# Substitutions in a minibinder against an Acidobacteriota ACT domain-containing protein

The binder covered a surface formed by the target's N-terminal strand, a neighbouring acidic strand, and a loop leading into a lysine-bearing helix. The target was an ACT domain-containing protein from an Acidobacteriota bacterium, and the 69-residue binder met it with its first two helices. All structures and outcomes described here were computed, and none was measured.

Target sequence: MGRTVELTVQIENKPGTLASLSEAIGKAKVNILAFVADEVKGQSKVRLVTDNPAKAKKAIQGLNLQVSEEEVVAVTLKNKPGTLANAARKLGKAGININHGYCGAEEGSKKQLIVFSVSELKQAAKALK

Starting binder: SKASVELMREALGYLSDLIDAGKITKEQADEVMDSFYDILDADPNPAKNADELRRAFYALAGEAIRRNQ

Structure prediction before any mutation:
């Protein structure tokens, strides 16, 4: 549980492009643990957390796509009402801003990965231990 | 920093490959990364010291591999 690397890539905002991106990553034998895609200025901005960011980055670059990277915190939380609120309160009490976040893969039926991009990475990792 | 992210990406990828190859456990990989984070966070200029930091990471990973032998 903790600090990892998020990859961000912009792709054309049209049918099939996310599938092509995710197929390339899958062919590299890399699991996508969490993603979010959003339209920004006519393109699709895709953020990914994977189990092998080095291989994922190579796969993305093989598509002639530019990829940026950012350190984030990925935590596994219980899948119950209030758990996101508790995690977010801990960050807020530590004075840590959340720039963006999203949910990811479940571990069985009871836990879910949550990704946080934060203003204070080391302190956020401690606060969410 | 840009150098810290690059070193982290390399470290995470290498440890993932070691787990897949059965050379270390998930728990060992977590311990290696915890130790490496401490070293990385203490370095005032990771870009300048990248080769030293890389060597430190691989030494930690190598120790973990040897403990399974």
């Amino acid at each position: 549980m903790g600090r990892t690397v998020e990859l961000t890539v912009q792709i054309e905002n049209k049918p099939g492009t996310l599938a092509s991106l995710s197929e390339a990553i899958g062919k590299a034998k890399v699991n996508i643990l969490a993603f979010v895609a959003d339209e920004v200025k006519g393109q699709s901005k895709v953020r990914l957390v994977t189990d092998n960011p080095a291989k994922a980055k190579k796969a993305i670059q093989g598509l002639n796509l530019q990829v940026s990277e950012e350190e984030v915190v990925a935590v596994t939380l219980k899948n119950k009402p209030g758990t996101l609120a508790n995690a977010a309160r801990k960050l807020g009490k530590a004075g840590i801003n959340i720039n963006h976040g999203y949910c990811g893969a479940e571990e069985g039926s009871k836990k879910q990965l949550i990704v946080f991009s934060v203003s204070e990475l080391k302190q956020a990792a401690k606060a969410l231990k | 920093s840009k150098a810290s992210v690059e070193l982290m990406r390399e470290a995470l990828g290498y440890l993932s490959d070691l787990i897949d190859a059965g050379k270390i456990t998930k728990e060992q990989a977590d311990e290696v990364m915890d130790s490496f984070y401490d070293i990385l966070d203490a370095d005032p200029n990771p870009a300048k010291n990248a080769d030293e930091l890389r060597r430190a990471f691989y030494a930690l990973a190598g120790e973990a591999i040897r403990r399974n032998q």

Each variant was compared with the parent sequence, the best design up to that point. All substitutions were in the binder.

## 1. E6D+R9Q+L12D+D17N

In the binder's first helix, Glu6 lay near the like-charged target Glu69, while Arg9 formed a salt bridge with it. Leu12 rested on target Thr4 and Pro53, and Asp17 bonded to target Asn52 and Lys55. Together, the substitutions greatly weakened predicted binding, and no reliable pose emerged. Placing a charge on a largely nonpolar patch while removing salt bridges was a plausible cause, although no single change could be blamed.

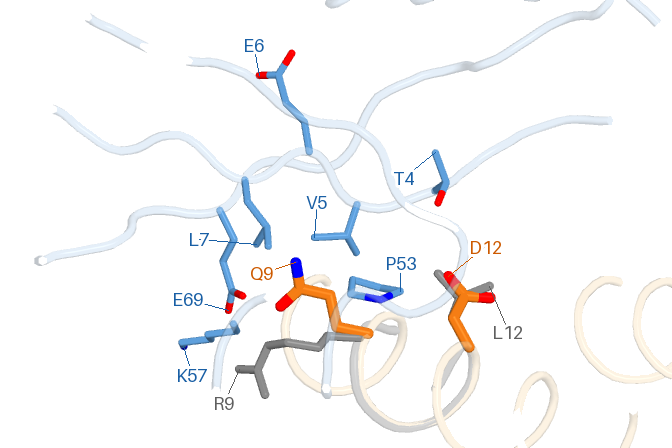
R9Q and L12D, laid onto the parent's pose near target Thr4, Pro53 and Glu69, with old side chains gray, new ones orange and target residues blue. In every panel, a dashed line is a polar contact in that particular model; only those that persist from model to model count as bonds in the text.

## 2. L12V+S16P

Binder Leu12 contacted target Thr4 and Pro53, and Ser16, a turn further along, hydrogen-bonded to the backbone of target Asp51. Following L12V+S16P, the modelled complex was far less stable, with no dependable binding geometry. Proline lacks a backbone NH and may have distorted the helix, while valine may have been too short to replace leucine.

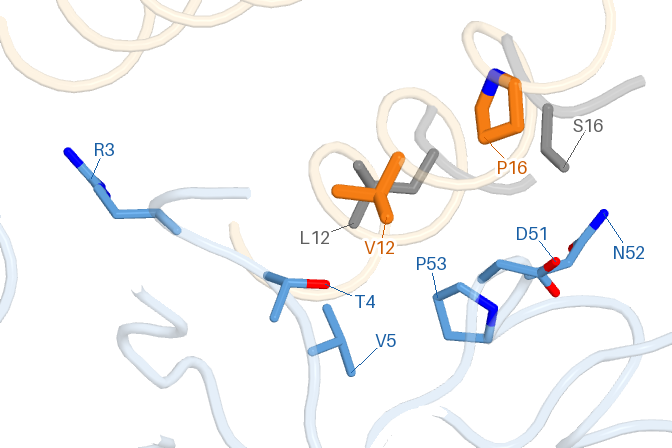
L12V and S16P near target Thr4, Asp51, Asn52 and Pro53.

## 3. E6Q+L12Q+S16N+Y37I

This variant altered Glu6 beside target Glu69, Leu12 on target Pro53, Ser16 at target Asp51, and second-helix Tyr37, which lay against target Arg3 and bonded to its backbone. The substitutions rendered the binder less potent in the prediction, and its placement became uncertain. Losing a hydrophobic side chain at 12 or an aromatic ring at 37 could each have contributed.

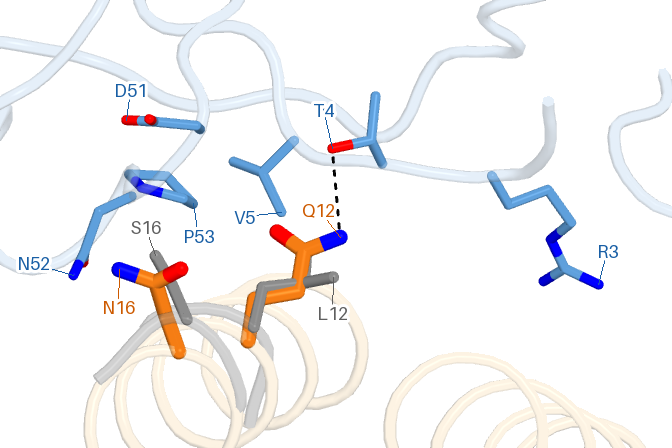
L12Q and S16N near target Thr4, Asp51, Asn52 and Pro53.

## 4. R9W+G13V

Binder Arg9 stretched across target Pro53, Ala54, Lys57 and Glu69, whereas Gly13 only grazed target Asn52 and Ala54. R9W+G13V appeared detrimental to predicted binding and gave no credible pose. A rigid indole and a branched valine may have crowded the start of the target helix.

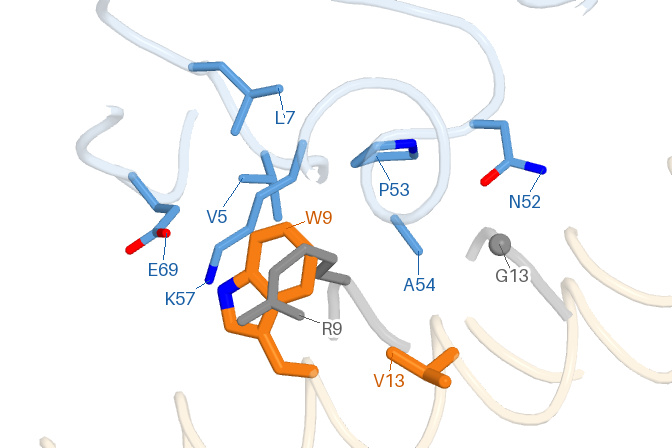
R9W and G13V near target Asn52, Pro53, Ala54 and Glu69.

## 5. E6I+D41M

Binder Glu6 sat near target Glu69, and Asp41, in the second helix, formed a salt bridge with target Arg3 and touched Lys122. The pair weakened predicted binding, leaving the pose unresolved. Methionine cannot pair with arginine as aspartate does, so the lost salt bridge was a likely, though not isolated, cause.

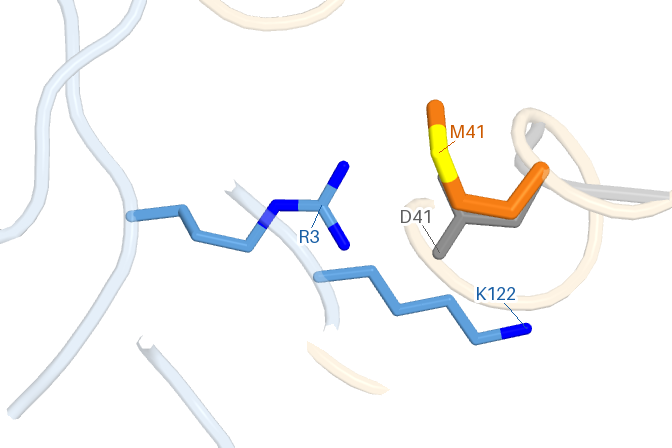
D41M, laid onto the parent's pose, with target Arg3 and Lys122.

## 6. A42K

Ala42, in the binder's second helix, had no lasting contact with the target. Following A42K, the modelled complex was about equally stable. The lysine made no persistent contact either, consistent with a position outside the interface.

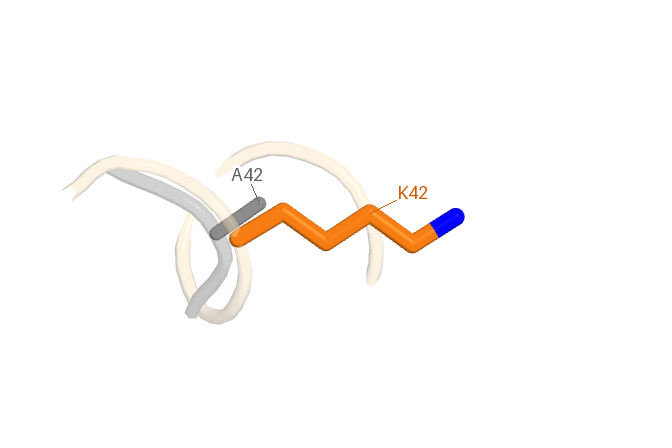
A42K, with no target residue close enough to be drawn.

## 7. G13S

Binder Gly13 lay at the edge of contact with target Asn52 and Ala54. G13S left the binder about as potent as before in the prediction. Serine hydrogen-bonded to target Asn52 and the Ala54 backbone, so a small polar group fitted here. The new bonds brought no clear gain, and the parent sequence was retained.

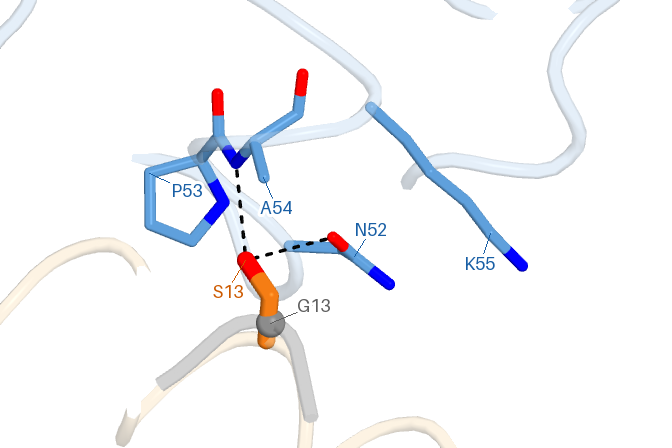
G13S near target Asn52, Pro53, Ala54 and Lys55.

## 8. Y37W

Binder Tyr37 lay along target Arg3 and hydrogen-bonded to its backbone. Y37W appeared inconsequential for predicted binding. Tryptophan lacked that bond but contacted target Gly2 and Arg3, and binder Ser4 gained a hydrogen bond to target Glu71. Either aromatic ring seemed able to cover the arginine.

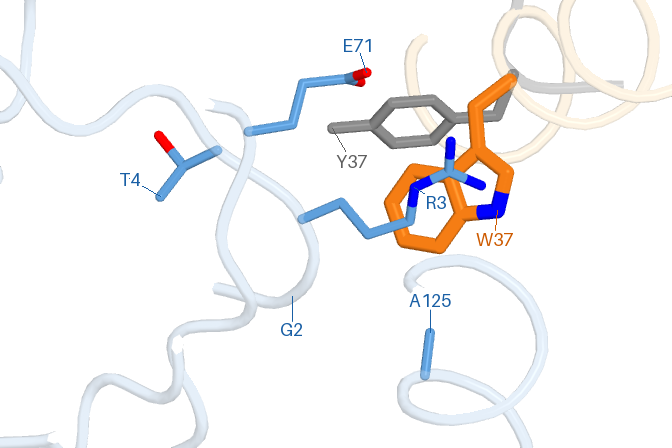
Y37W near target Gly2, Arg3, Thr4 and Glu71.

## 9. R9S

Binder Arg9 paired with target Glu69 and leaned on Pro53 and Ala54, but also approached the positive Lys57. R9S left predicted binding essentially as it was. Serine kept contact with target Pro53 and hydrogen-bonded to Glu69. Relief from repulsion by the lysine may have offset the lost salt bridge.

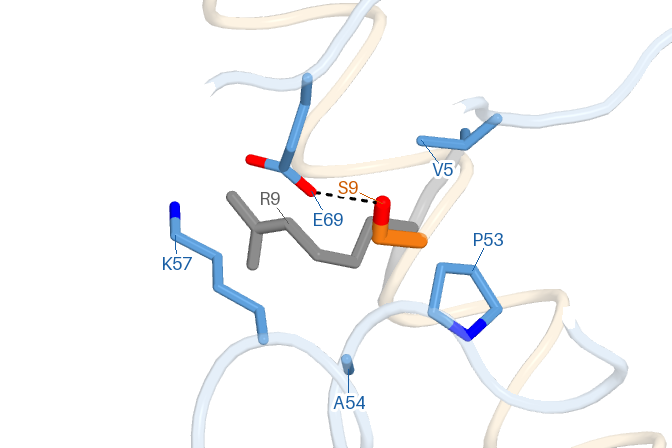
R9S near target Pro53, Ala54, Lys57 and Glu69.

## 10. E6L+Y37F

Binder Glu6 neighboured the acidic target Glu69, and Tyr37 bonded to the target Arg3 backbone. Following E6L+Y37F, the computed complex was about as stable as before. Leucine only brushed target Glu69, and phenylalanine stayed against Arg3 without a hydrogen bond. The ring at 37 apparently mattered more than its hydroxyl.

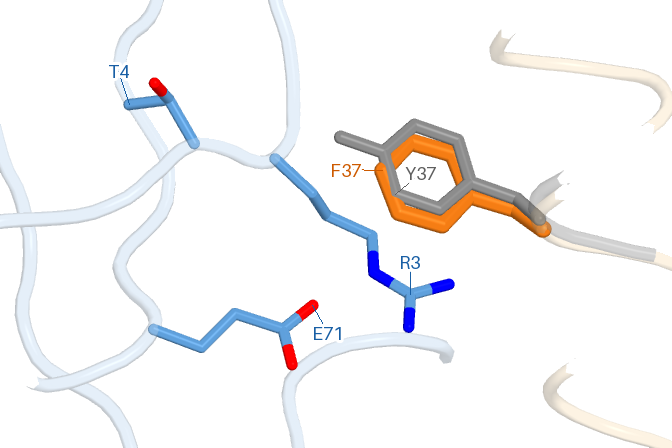
Y37F near target Arg3, Thr4 and Glu71.

## 11. M8G+D41T

Met8, in the binder's first helix, lay across target Arg3, Thr4, Val5 and Glu71, while Asp41 paired with target Arg3. M8G+D41T rendered the binder far less potent in the prediction, with no well-defined pose. Glycine may have loosened the helix, and threonine removed the charge facing the arginine. Their effects could not be separated.

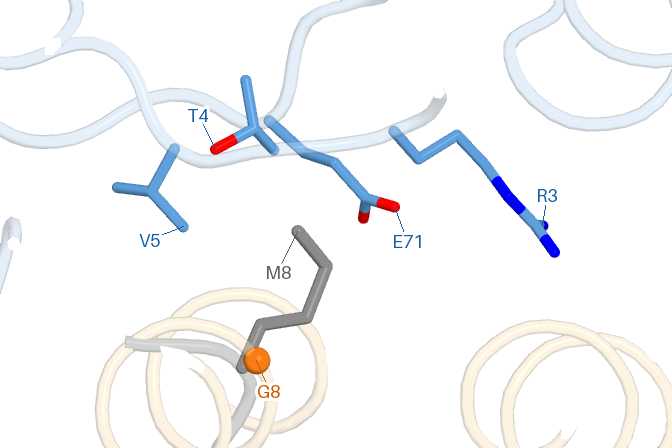
M8G near target Arg3, Thr4, Val5 and Glu71.

## 12. S16K

Binder Ser16 hydrogen-bonded to the backbone of target Asp51 and touched Asn52. S16K appeared beneficial to predicted binding, and the variant became the parent sequence. Lysine lay against both target residues and formed a salt bridge with Asp51. Its length and positive charge probably suited this acidic loop position.

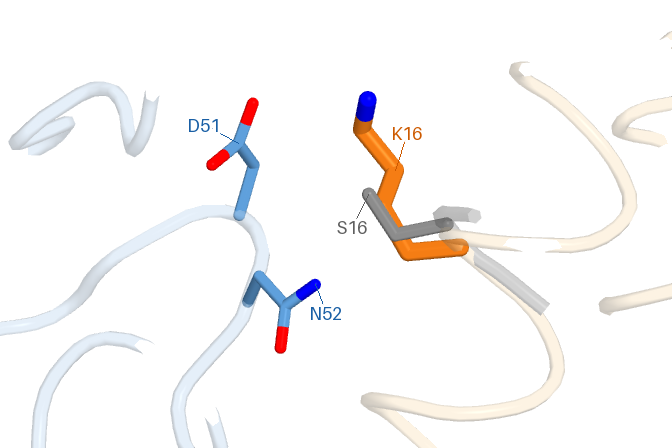
S16K with target Asp51 and Asn52.

## 13. R9E+L12I+K16D+Y37F

In the parent sequence, Arg9 paired with target Glu69 and Lys16 with target Asp51. Leu12 contacted target Thr4, Val5 and Pro53, and Tyr37 bonded to target Arg3. The substitutions weakened predicted binding. Glu9 gained a salt bridge with target Lys57 but sat near Glu69, and Asp16 faced target Asp51. Ile12 and Phe37 still made contact, so these like-charge pairings were the more likely cause.

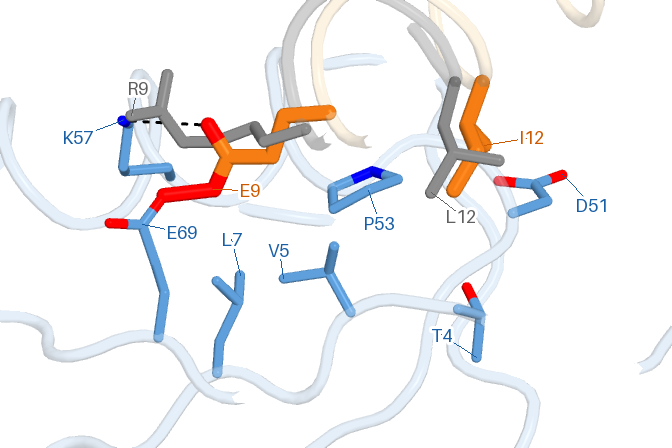
R9E and L12I near target Thr4, Pro53, Lys57 and Glu69.

## 14. R9A+Y37W

Binder Arg9 bridged to target Glu69, and Tyr37 hydrogen-bonded to target Arg3. Following R9A+Y37W, the modelled complex was less stable. Alanine touched target Val5 and Pro53, tryptophan rested on Arg3, and binder Lys16 lost contact with target Asn52. Both polar links of the replaced residues were gone, apparently without adequate compensation.

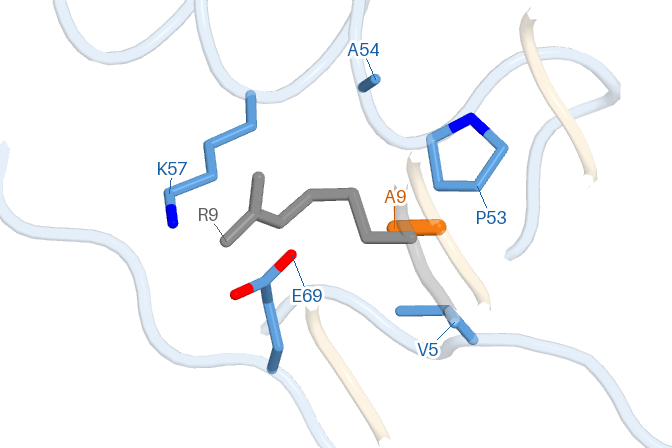
R9A near target Val5, Pro53, Lys57 and Glu69.

## 15. M8A+K16S

Binder Met8 contacted target Thr4, Val5 and Glu71, and Lys16 paired with target Asp51. M8A+K16S rendered the binder neither clearly more nor less potent in the prediction, and the parent sequence was kept. Alanine only skimmed the target, while serine restored its bond to the Asp51 backbone. Because reverting position 16 should have cost something, M8A may have compensated, although the contacts did not show how.

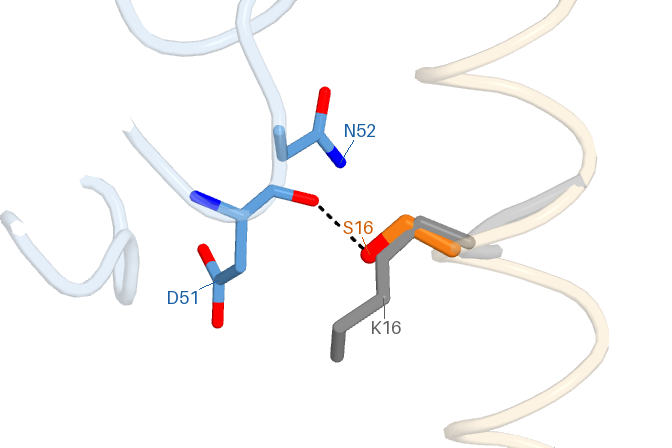
K16S with target Asp51 and Asn52.

## 16. R9A+L12I+G13S+Y37W

Binder Arg9 paired with target Glu69, Leu12 covered target Thr4, Val5 and Pro53, Gly13 grazed target Asn52 and Ala54, and Tyr37 bonded to target Arg3. The combination appeared beneficial to predicted binding and became the parent sequence. Ala9 and Ile12 flanked target Pro53, Trp37 lay on Arg3, and Ser13 hydrogen-bonded to Asn52 and the Ala54 backbone.

This variant differed from variant 14 only by L12I+G13S, so that pair made the difference. G13S alone had been neutral in the starting design, suggesting that isoleucine or the altered surroundings also mattered.

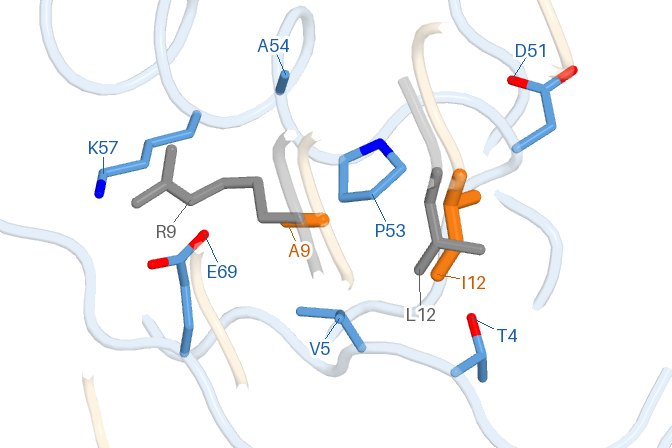
R9A and L12I near target Thr4, Val5, Pro53 and Ala54.

## 17. M8A+S13D

Binder Met8 contacted target Arg3, Thr4 and Glu71, and Ser13 bonded to target Asn52 and Ala54. M8A+S13D strengthened predicted binding and was carried forward. Asp13 hydrogen-bonded to the backbone of target Ala54 and Lys55, at the start of a helix, where exposed NH groups typically welcome a carboxylate. Ala8 made little contact, but binder Glu6 gained a salt bridge with target Lys57. The smaller side chain may have let the binder settle differently, although neither substitution was isolated.

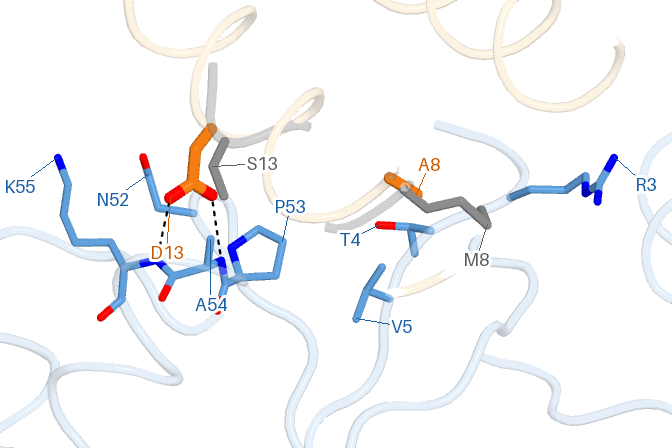
S13D and M8A near target Val5, Asn52, Ala54 and Lys55.

## 18. D13E+D38N

Binder Asp13 bonded to the backbone of target Ala54 and Lys55, and second-helix Asp38 formed a salt bridge with target Lys122. Following D13E+D38N, the modelled complex was less stable. Glutamate touched the same region without the backbone bonds, and asparagine made only glancing contact with target Arg3 and Lys122. Excess length at 13, lost charge at 38, or both probably accounted for the decline.

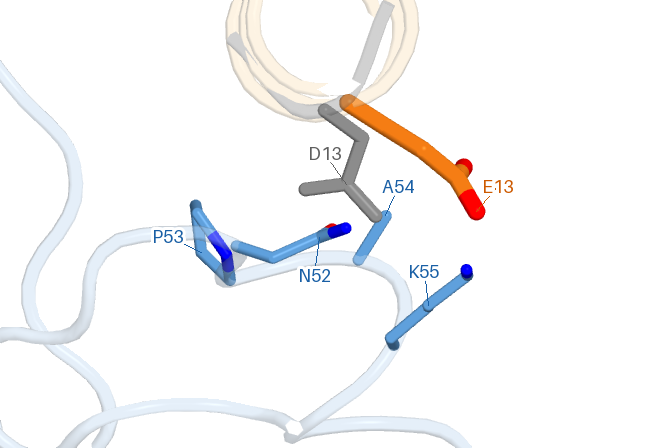
D13E near target Asn52, Pro53, Ala54 and Lys55.

## 19. E10Q

Glu10, in the binder's first helix, only brushed target Ala54. E10Q left predicted potency about the same and was not adopted. Glutamine was equally peripheral. The salt bridge between binder Lys16 and target Asp51 was absent from this model, without evident cost.

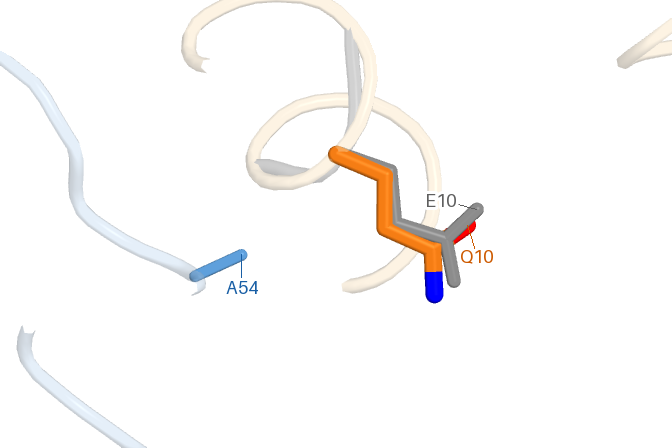
E10Q near target Ala54.

## Best design and preferences of the target

The best design was variant 17, which carried M8A+R9A+L12I+G13D+S16K+Y37W relative to the start. Its predicted binding was far better than that of the starting design, and its interface was modelled with confidence.

Final binder: SKASVELAAEAIDYLKDLIDAGKITKEQADEVMDSFWDILDADPNPAKNADELRRAFYALAGEAIRRNQ

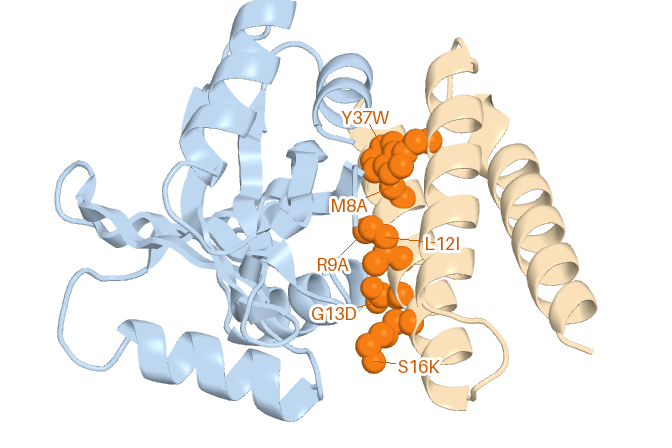
The final complex, with the target pale blue, the binder pale orange and side chains that differ from the start as orange spheres.

On the binder's first helix, the predictions favored a compact nonpolar centre, with Val5, Ala9 and Ile12 covering target Thr4, Val5 and Pro53. Alanine sufficed at 8, whereas alanine at 9 was favored only alongside the changes at 12 and 13. Polar residues bordered this centre: a short aspartate at 13 for the backbone of target Ala54 and Lys55, lysine at 16 for target Asp51, and glutamate at 6 for target Lys57.

On the second helix, the predictions favored an aromatic ring at 37 against target Arg3; the final tryptophan also bonded to that residue's backbone. Binder Asp34, Asp38 and Asp41 paired with target Lys129, Lys122 and Arg3, respectively, although Asp34 was never varied. Binder positions 10 and 42 tolerated the substitutions tried.

The predictions disfavored variants with glycine at 8, proline or aspartate at 16, polar residues at 12, bulky residues at both 9 and 13, glutamate at 13, or loss of the negative charge at 38 or 41. Each of these changes came with others, so they are features to avoid provisionally.